The target is a glutaredoxin domain-containing protein from Alphaproteobacteria.

Target sequence: MPKAILYRMDLPNYTCGYGTAARDLLRQQNYDIEEHILRTRRETDAFKDKHHITTTPLIFIDGAKIGGFTDLKKHLKAKKPNTKRFWKR

Starting antibody Fv, numbered sequentially along each chain: VH: EVQLAESGGGLVQPGGSLRLSCAASGFTLSDYATHWVRQVTGNGLEWVSTINYGGNTYYSDSVKGRFTVSRENAKNALFLQINGLRAGDTAVYYCARDLERNTDAIELWGRGTLVTVSS VL: DIQMTQSPSSLSASLGDRVTITCRASQTEDNLLNWYQQKPGKAPKLLIYGDILLLIGVPSRFSGSGSGTDFTLTISSLQPEDFATYYCQQSDWFGQLTFGQGTRLEIK

In silico complex, binder last:
Amino acid sequence: MPKAILYRMDLPNYTCGYGTAARDLLRQQNYDIEEHILRTRRETDAFKDKHHITTTPLIFIDGAKIGGFTDLKKHLKAKKPNTKRFWKR
Amino acid sequence: EVQLAESGGGLVQPGGSLRLSCAASGFTLSDYATHWVRQVTGNGLEWVSTINYGGNTYYSDSVKGRFTVSRENAKNALFLQINGLRAGDTAVYYCARDLERNTDAIELWGRGTLVTVSS
Amino acid sequence: DIQMTQSPSSLSASLGDRVTITCRASQTEDNLLNWYQQKPGKAPKLLIYGDILLLIGVPSRFSGSGSGTDFTLTISSLQPEDFATYYCQQSDWFGQLTFGQGTRLEIK
């Protein structure tokens, strides 16, 4: 299974919806997900500062930084599905 | 079985009040944000209120100051106190559960309870 | 509050047709865009959340697309059970949820 690392924010009074969407999209695509949930404002702010990002989620696939949910959608489109023919060779 | 069941609707005079109840079964209600959504017969959906996972409450502008949402965890139940009722409040009221904590995607819906404000 | 405008307001289509319904938000939001199906006398049913994600049990002929302010629900081959009203929905940063006005899909 391909590996993904997902950082997403899930506070008591706010959940990053696209962080949840990214988790679920990766699951649907059969990724093995290492999930890191940011559960406090302090933790989230420190994470954003460390990685120089303004939004969550943050996603890595096979060690490479992908970015956020929009970037994940683009990444998965580029990995076009119809590979069965190639594997049967 | 996982479900929501609304009750407390009925016929009420303008200016009157009702207390809508929503019983959850098959899951713990306090693990999710919960919503009230209403629908006038033959019309679209209108969001009314949310109580989120952390307990913050939100209201549409059309009901602010008149409606109060609450959750009683011991009863596994959601409530909507609806006061100062007007003709425009006549609708089916749905109790609904978020997909997860606070996504604002509404996965589980009750069957609705009808509130009719007589003229 | 955001405004959600669906197009068309109603649509007649034949079985097997490809159907496209659009939703435009008045501004870009960082929150999920969701699609619901509602049949007469029934509660709404969540079909798609987060722009493109199908709920479990939703047929694969349904798909979502779009980003920013412009979103599309597509039914690739219309079935008898797909005649319903469809709503898009999104929330804003202040916790307000808004539904589109709905699109009624009818049999031709």

Every structure and binding outcome here comes from computation, not measurement.

## Step 1

Q: Judge the VH N52T + I106L variant: does predicted binding to the target drop?

A: No, it climbs, and this becomes the parent sequence. In CDR-H2, VH Thr52 still hydrogen-bonds to and packs against target Asn13, though it loses asparagine's bond to that residue's backbone. VH position 106 has no steady contact either way. Elsewhere, VH Asn102 gains packing on target Asn13, and VL Asn31 a hydrogen bond to target Tyr14. These may explain the gain, but neither swap can be credited alone.

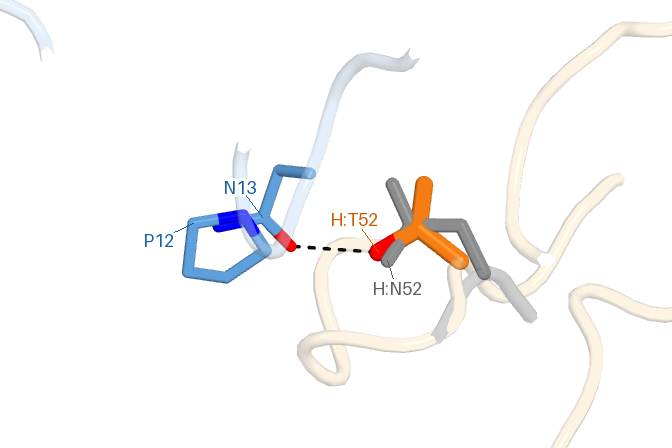
VH N52T beside target Pro12 and Asn13, with the old side chain gray, the new one orange and target residues blue. In every panel, a dashed line is a polar contact in that particular model; the description keeps to bonds found in a majority of the models.

## Step 2

Q: Any predicted binding benefit from VH G54Y?

A: None. It's a major liability. VH Gly54 makes a backbone-to-backbone hydrogen bond with target Pro12, while the tyrosine variant cannot be placed reliably on the target. That close approach may depend on glycine's small size or backbone flexibility.

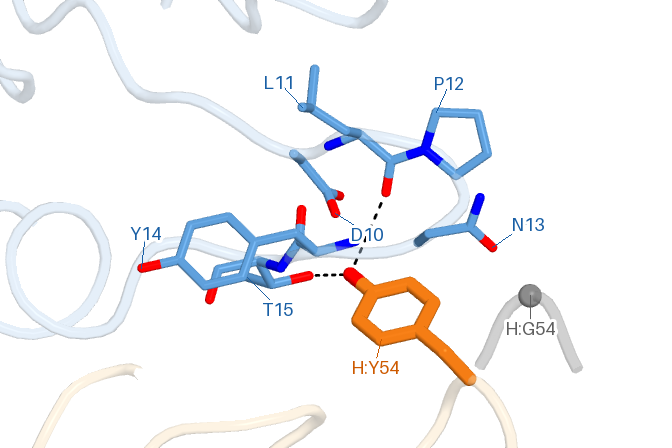
VH G54Y with the target loop from Asp10 to Thr15.

## Step 3

Q: I only have budget for variants predicted to improve binding. Does VH E100M + R101H qualify?

A: It doesn't; predicted binding falls sharply. In CDR-H3, VH Glu100 forms salt bridges with target Arg8 and Arg23, and VH Arg101 forms one with target Asp10. Neutral methionine and mostly uncharged histidine are poor substitutes for these charges, which may be why no dependable binding arrangement emerges.

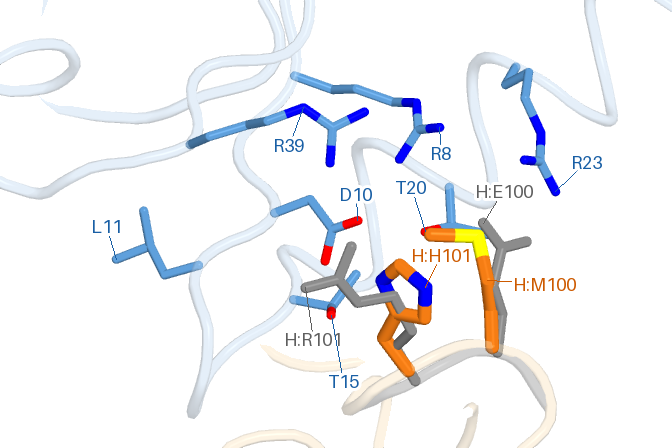
VH E100M + R101H with target Arg8, Asp10, Arg23 and Arg39.

## Step 4

Q: Is VL L55F worth synthesizing if my goal is tighter binding?

A: No, it is predicted to bind much worse. VL Leu55, in CDR-L2, has no steady target contact, yet phenylalanine leaves the complex uncertain. The contacts don't explain this result.

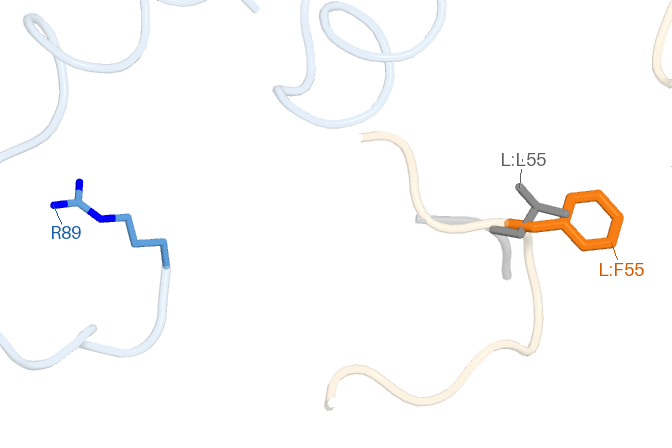
VL L55F with target Arg89.

## Step 5

Q: Judge VL L32P: does predicted binding drop?

A: No, it climbs, and the swap joins the parent sequence. Like leucine, VL Pro32 packs against Gly17 and Tyr18 in a target helix. Meanwhile, VH Thr103 stops packing on target Thr20, and VL Asp51 loses its salt bridge to target Lys73. The contacts therefore don't account for the gain; proline may stiffen CDR-L1 in a useful shape.

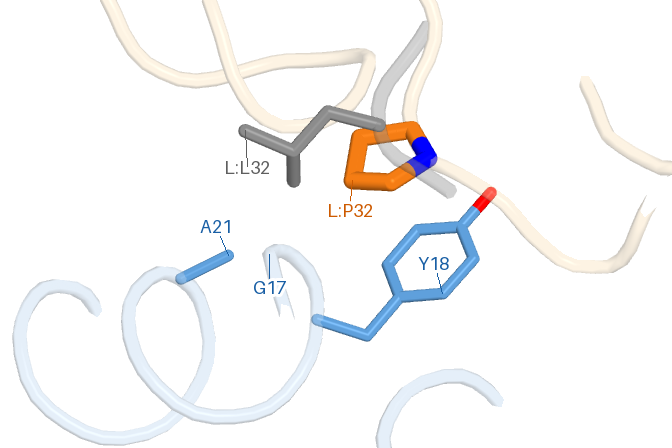
VL L32P with target Gly17, Tyr18 and Ala21.

## Step 6

Q: Any predicted binding benefit from VH N56T + VL P32M + VL G50Y?

A: None. The combination is a large liability. VH Thr56 still packs on target Asn13, now hydrogen-bonding through its side chain instead of its backbone. VL Met32 keeps the packing on target Gly17 and Tyr18. VL Gly50 only grazes target Ala21 and Phe69, whereas tyrosine presses against Gly17, Thr20 and Ala21.

However, VL Asp51 loses its hydrogen bond and packing with target Tyr18, and VH Thr103 comes off target Thr15. The added bulk may displace useful neighbors, though no swap is isolated.

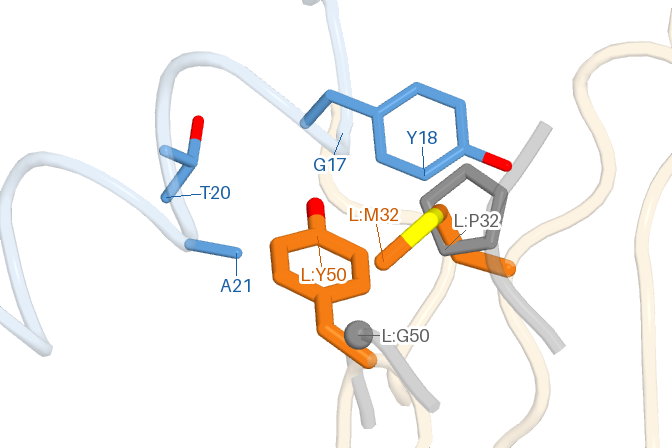
VL P32M + G50Y with target Gly17, Tyr18, Thr20 and Ala21.

## Step 7

Q: My budget covers only predicted improvements. Does VH T52A + VL D51Q qualify?

A: It doesn't; predicted binding goes down. VH Ala52 packs on target Asn13 but lacks threonine's hydrogen-bonding hydroxyl. VL Gln51 keeps the hydrogen bond to target Tyr18 but loses the packing. New contacts from VH Gly55 to target Asn13, VL Asn31 to target Tyr14 and VL Ile52 to target Leu25 apparently fail to compensate.

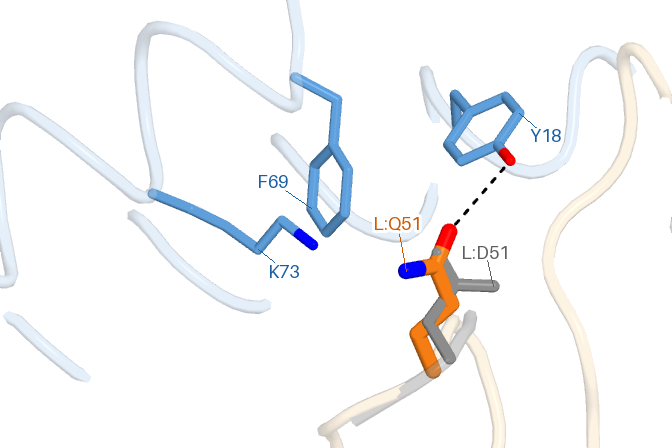
VL D51Q with target Tyr18, Phe69 and Lys73.

## Step 8

Q: Is VL Y49W + D51N + L53M worth synthesizing for tighter binding?

A: No, predicted binding is far weaker. In the parent sequence, framework residue VL Tyr49 hydrogen-bonds to target Asp24, VL Asp51 engages target Tyr18, and VL Leu53 packs on target Ala21 and Leu25. The variant has no trustworthy placement. Losing a hydroxyl, a charge and a branched side chain together may spoil the fit along this helix.

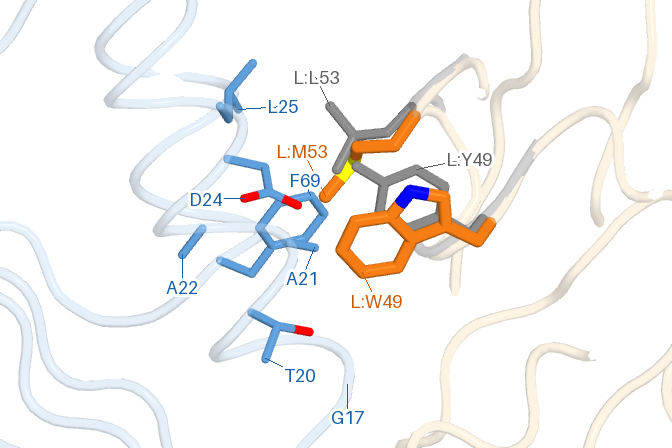
VL L53M + Y49W, overlaid on the parent's pose, with target Ala21, Asp24 and Leu25.

## Step 9

Q: Judge VL L54R: does predicted binding drop?

A: No, it holds about steady, and the parent sequence keeps VL Leu54. Neither side chain makes a steady target contact, so the new charge seems to have no partner to attract or repel.

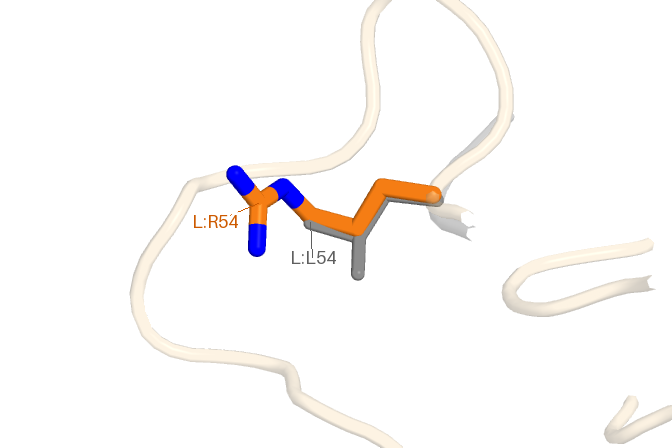
VL L54R, with no target residue close enough to draw.

## Step 10

Q: Any predicted binding benefit from VH Y53F?

A: No real benefit, no real harm, so VH Tyr53 stays. Both rings pack against target Pro12, suggesting that the tyrosine hydroxyl contributes little.

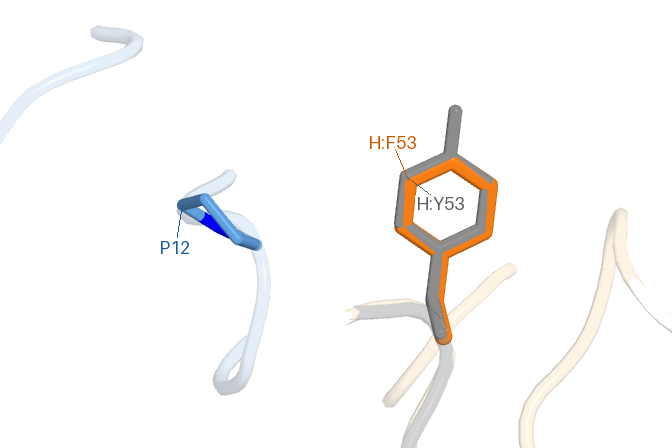
VH Y53F with target Pro12.

## Step 11

Q: I can only fund predicted gains. Does VH R101D + VH N102H + VL D51E qualify?

A: It doesn't; predicted binding goes down steeply. VH Arg101 pairs with target Asp10 and hydrogen-bonds to the Leu11 backbone. VH Asn102 bonds to the backbone of target Leu11 and Pro12 and packs along Asn13 to Thr15, while VL Asp51 holds target Tyr18. The variant's position is unresolved. Aspartate could repel target Asp10, and the two larger replacements could upset closely fitted hydrogen bonds.

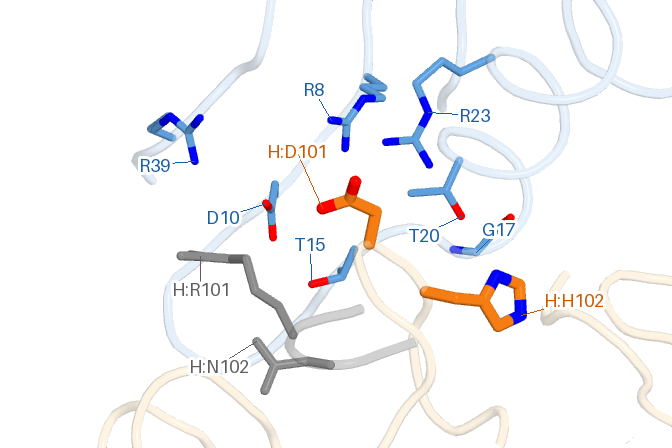
VH N102H + R101D, overlaid on the parent's pose, with target Asp10, Thr15 and Arg39.

## Step 12

Q: Is VL D30Y worth synthesizing if I want tighter binding?

A: Probably not; predicted binding looks unchanged, and the swap is left out. VL Asp30 brushes target Tyr18 and Thr55, and tyrosine brushes only Tyr18. This CDR-L1 position seems too peripheral for the ring to help.

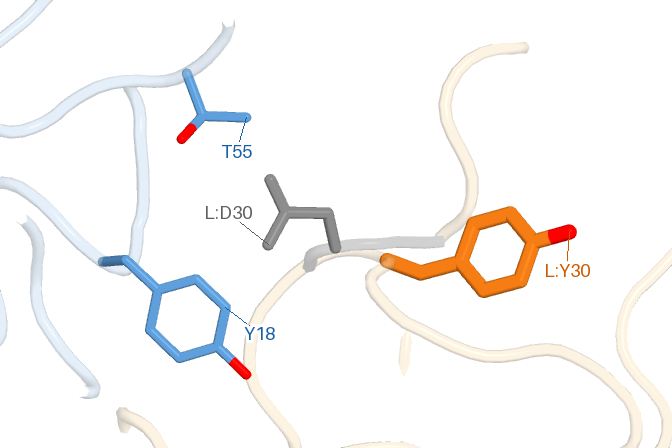
VL D30Y with target Tyr18 and Thr55.

## Step 13

Q: Judge VL D92N: does predicted binding drop?

A: No, it climbs, and the parent sequence takes on VL Asn92. The swap removes a negative charge from CDR-L3 with little change in size. Neither residue contacts the target steadily, so the contacts leave the gain unexplained.

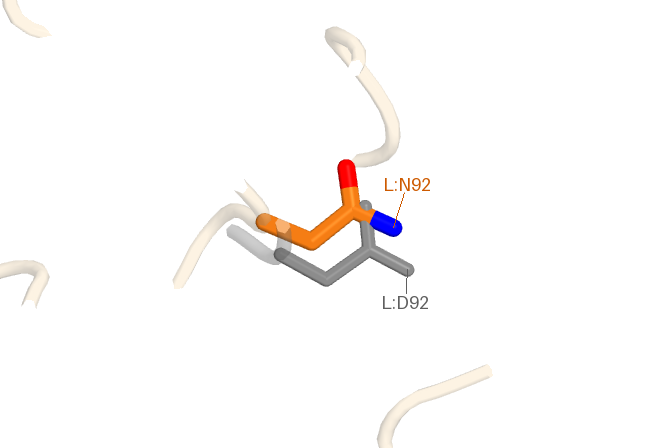
VL D92N, with no target residue near enough to show.

## Step 14

Q: Any predicted binding benefit from VH R101K + VL Y49H?

A: None. The pair is a serious liability. Like arginine, VH Lys101 packs against and forms a salt bridge with target Asp10, close to the like-charged Arg39. VL His49 only grazes target Asp24, losing tyrosine's hydrogen bond and packing. Histidine's shorter reach is the more visible problem, but lysine may contribute too.

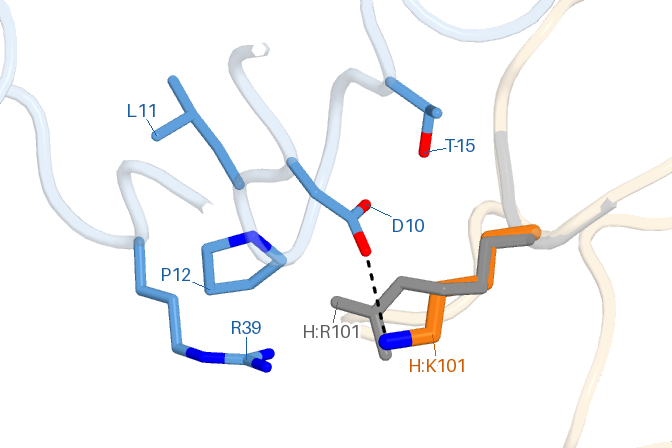
VH R101K with target Asp10, Leu11 and Arg39.

## Step 15

Q: I only have budget for predicted improvements. Does VH G54E + VL G50Q qualify?

A: It doesn't; predicted binding plunges. VH Gly54 bonds to the backbone of target Pro12, and VL Gly50 lightly touches target Ala21 and Phe69. With both enlarged, no credible complex emerges. Together with steps 2 and 6, this suggests little room for large side chains, though only VH position 54 has been changed alone.

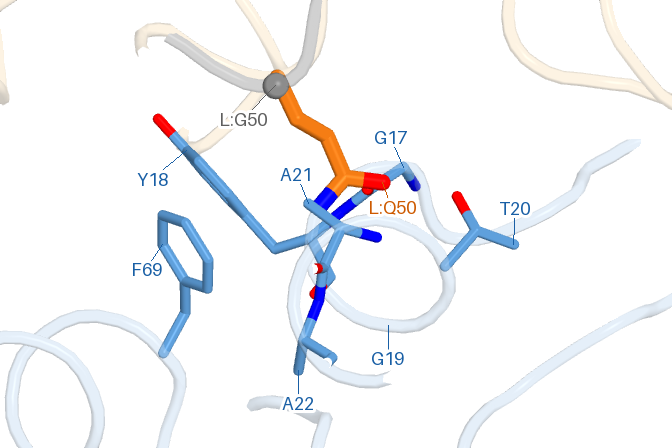
VL G50Q, overlaid on the parent's pose, with target Gly17, Ala21 and Phe69.

## Step 16

Q: Is VH Y53M + VH G55N + VL W93E worth synthesizing for tighter binding?

A: Yes, likely worth it: predicted binding improves, and all three swaps enter the parent sequence. VH Met53 only skims target Pro12, where tyrosine packed, and VH Asn55 touches target Asn13 as lightly as glycine did. VL Glu93 gives up tryptophan's packing on target Tyr14. VH Glu100 also loses its salt bridge to target Arg8, and VH Asn102 its packing on target Thr15. These losses don't explain the improvement, and no single swap can claim it.

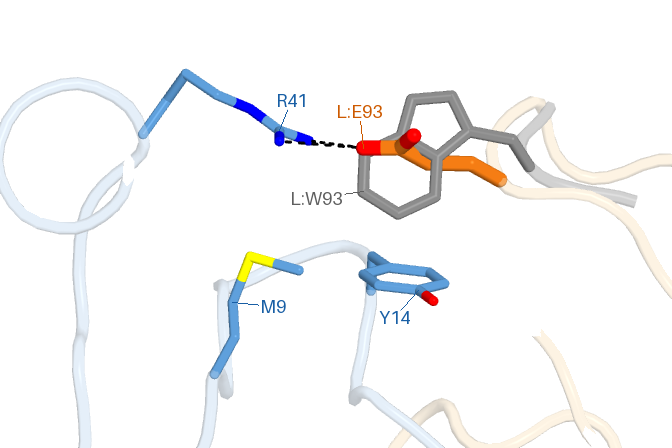
VL W93E with target Met9, Tyr14 and Arg41.

## Step 17

Q: Judge VL Y49E + D51A: does predicted binding drop?

A: Yes, it drops heavily. VL Tyr49 hydrogen-bonds to target Asp24, and VL Asp51 to target Tyr18; the variant cannot be positioned with confidence. Glutamate would bring a like charge toward target Asp24, and alanine has no hydrogen-bonding side chain, so either could be responsible.

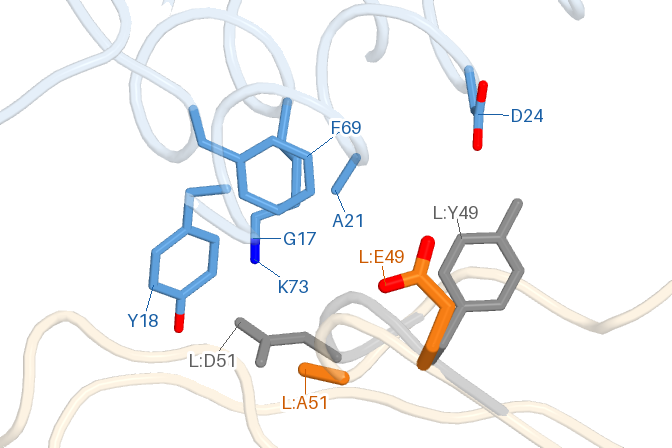
VL D51A + Y49E, overlaid on the parent's pose, with target Tyr18, Asp24 and Lys73.

## Step 18

Q: Any predicted binding benefit from VL P32D?

A: None. It's a severe liability. VL Pro32 packs on target Gly17 and Tyr18, but aspartate leaves the binding arrangement uncertain. Leucine and methionine both make that contact too, suggesting a nonpolar site where burying a charge is costly.

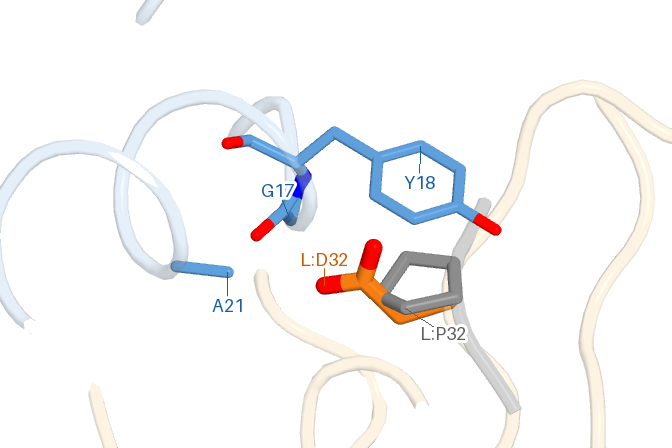
VL P32D, overlaid on the parent's pose, with target Gly17, Tyr18 and Ala21.

## The resulting design

The best design comes from step 16 and carries VH N52T + Y53M + G55N + I106L and VL L32P + D92N + W93E. Its interface is modelled with confidence, and its predicted binding is far better than the starting antibody's.

Final sequence: VH: EVQLAESGGGLVQPGGSLRLSCAASGFTLSDYATHWVRQVTGNGLEWVSTITMGNNTYYSDSVKGRFTVSRENAKNALFLQINGLRAGDTAVYYCARDLERNTDALELWGRGTLVTVSS VL: DIQMTQSPSSLSASLGDRVTITCRASQTEDNPLNWYQQKPGKAPKLLIYGDILLLIGVPSRFSGSGSGTDFTLTISSLQPEDFATYYCQQSNEFGQLTFGQGTRLEIK

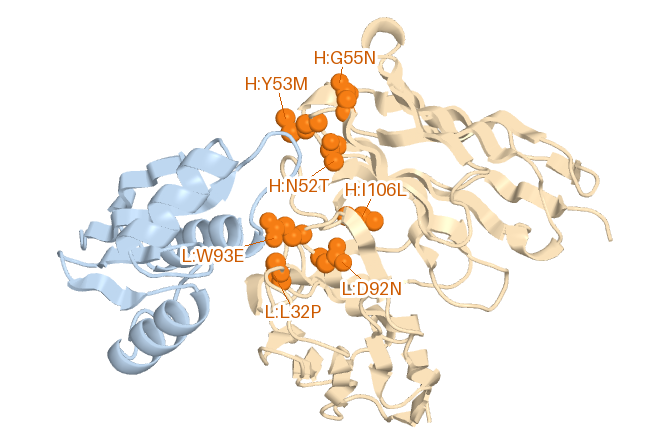
The whole final complex, with the target pale blue, the binder pale orange and side chains that differ from the start as orange spheres.

## What this target wants

Along the target loop from Pro12 to Thr15, the predictions favor compact hydrogen-bonding residues: VH Thr52 and Asn56 at Asn13, VH Gly54 against the Pro12 backbone, VH Asn102 along the loop and VL Asn31 at Tyr14. Beside it, they favor complementary charges, with VH Glu100 facing target Arg23 and VH Arg101 facing target Asp10.

On the target's helices, they favor nonpolar packing from VL Pro32 on Gly17 and Tyr18, VL Leu53 on Ala21 and Leu25, and VL Ile52 on Phe69 and Lys73. Hydrogen bonds from VL Tyr49 to target Asp24 and VL Asp51 to target Tyr18 complete the patch.

Swaps made singly argue against bulk at VH Gly54, a negative charge at VL Pro32 and phenylalanine at VL Leu55. Combined swaps suggest, less firmly, avoiding enlargement of VL Gly50, loss of the CDR-H3 charges, and replacement of VL Tyr49 or Asp51. VH position 53 and VL positions 30 and 54 appear more forgiving.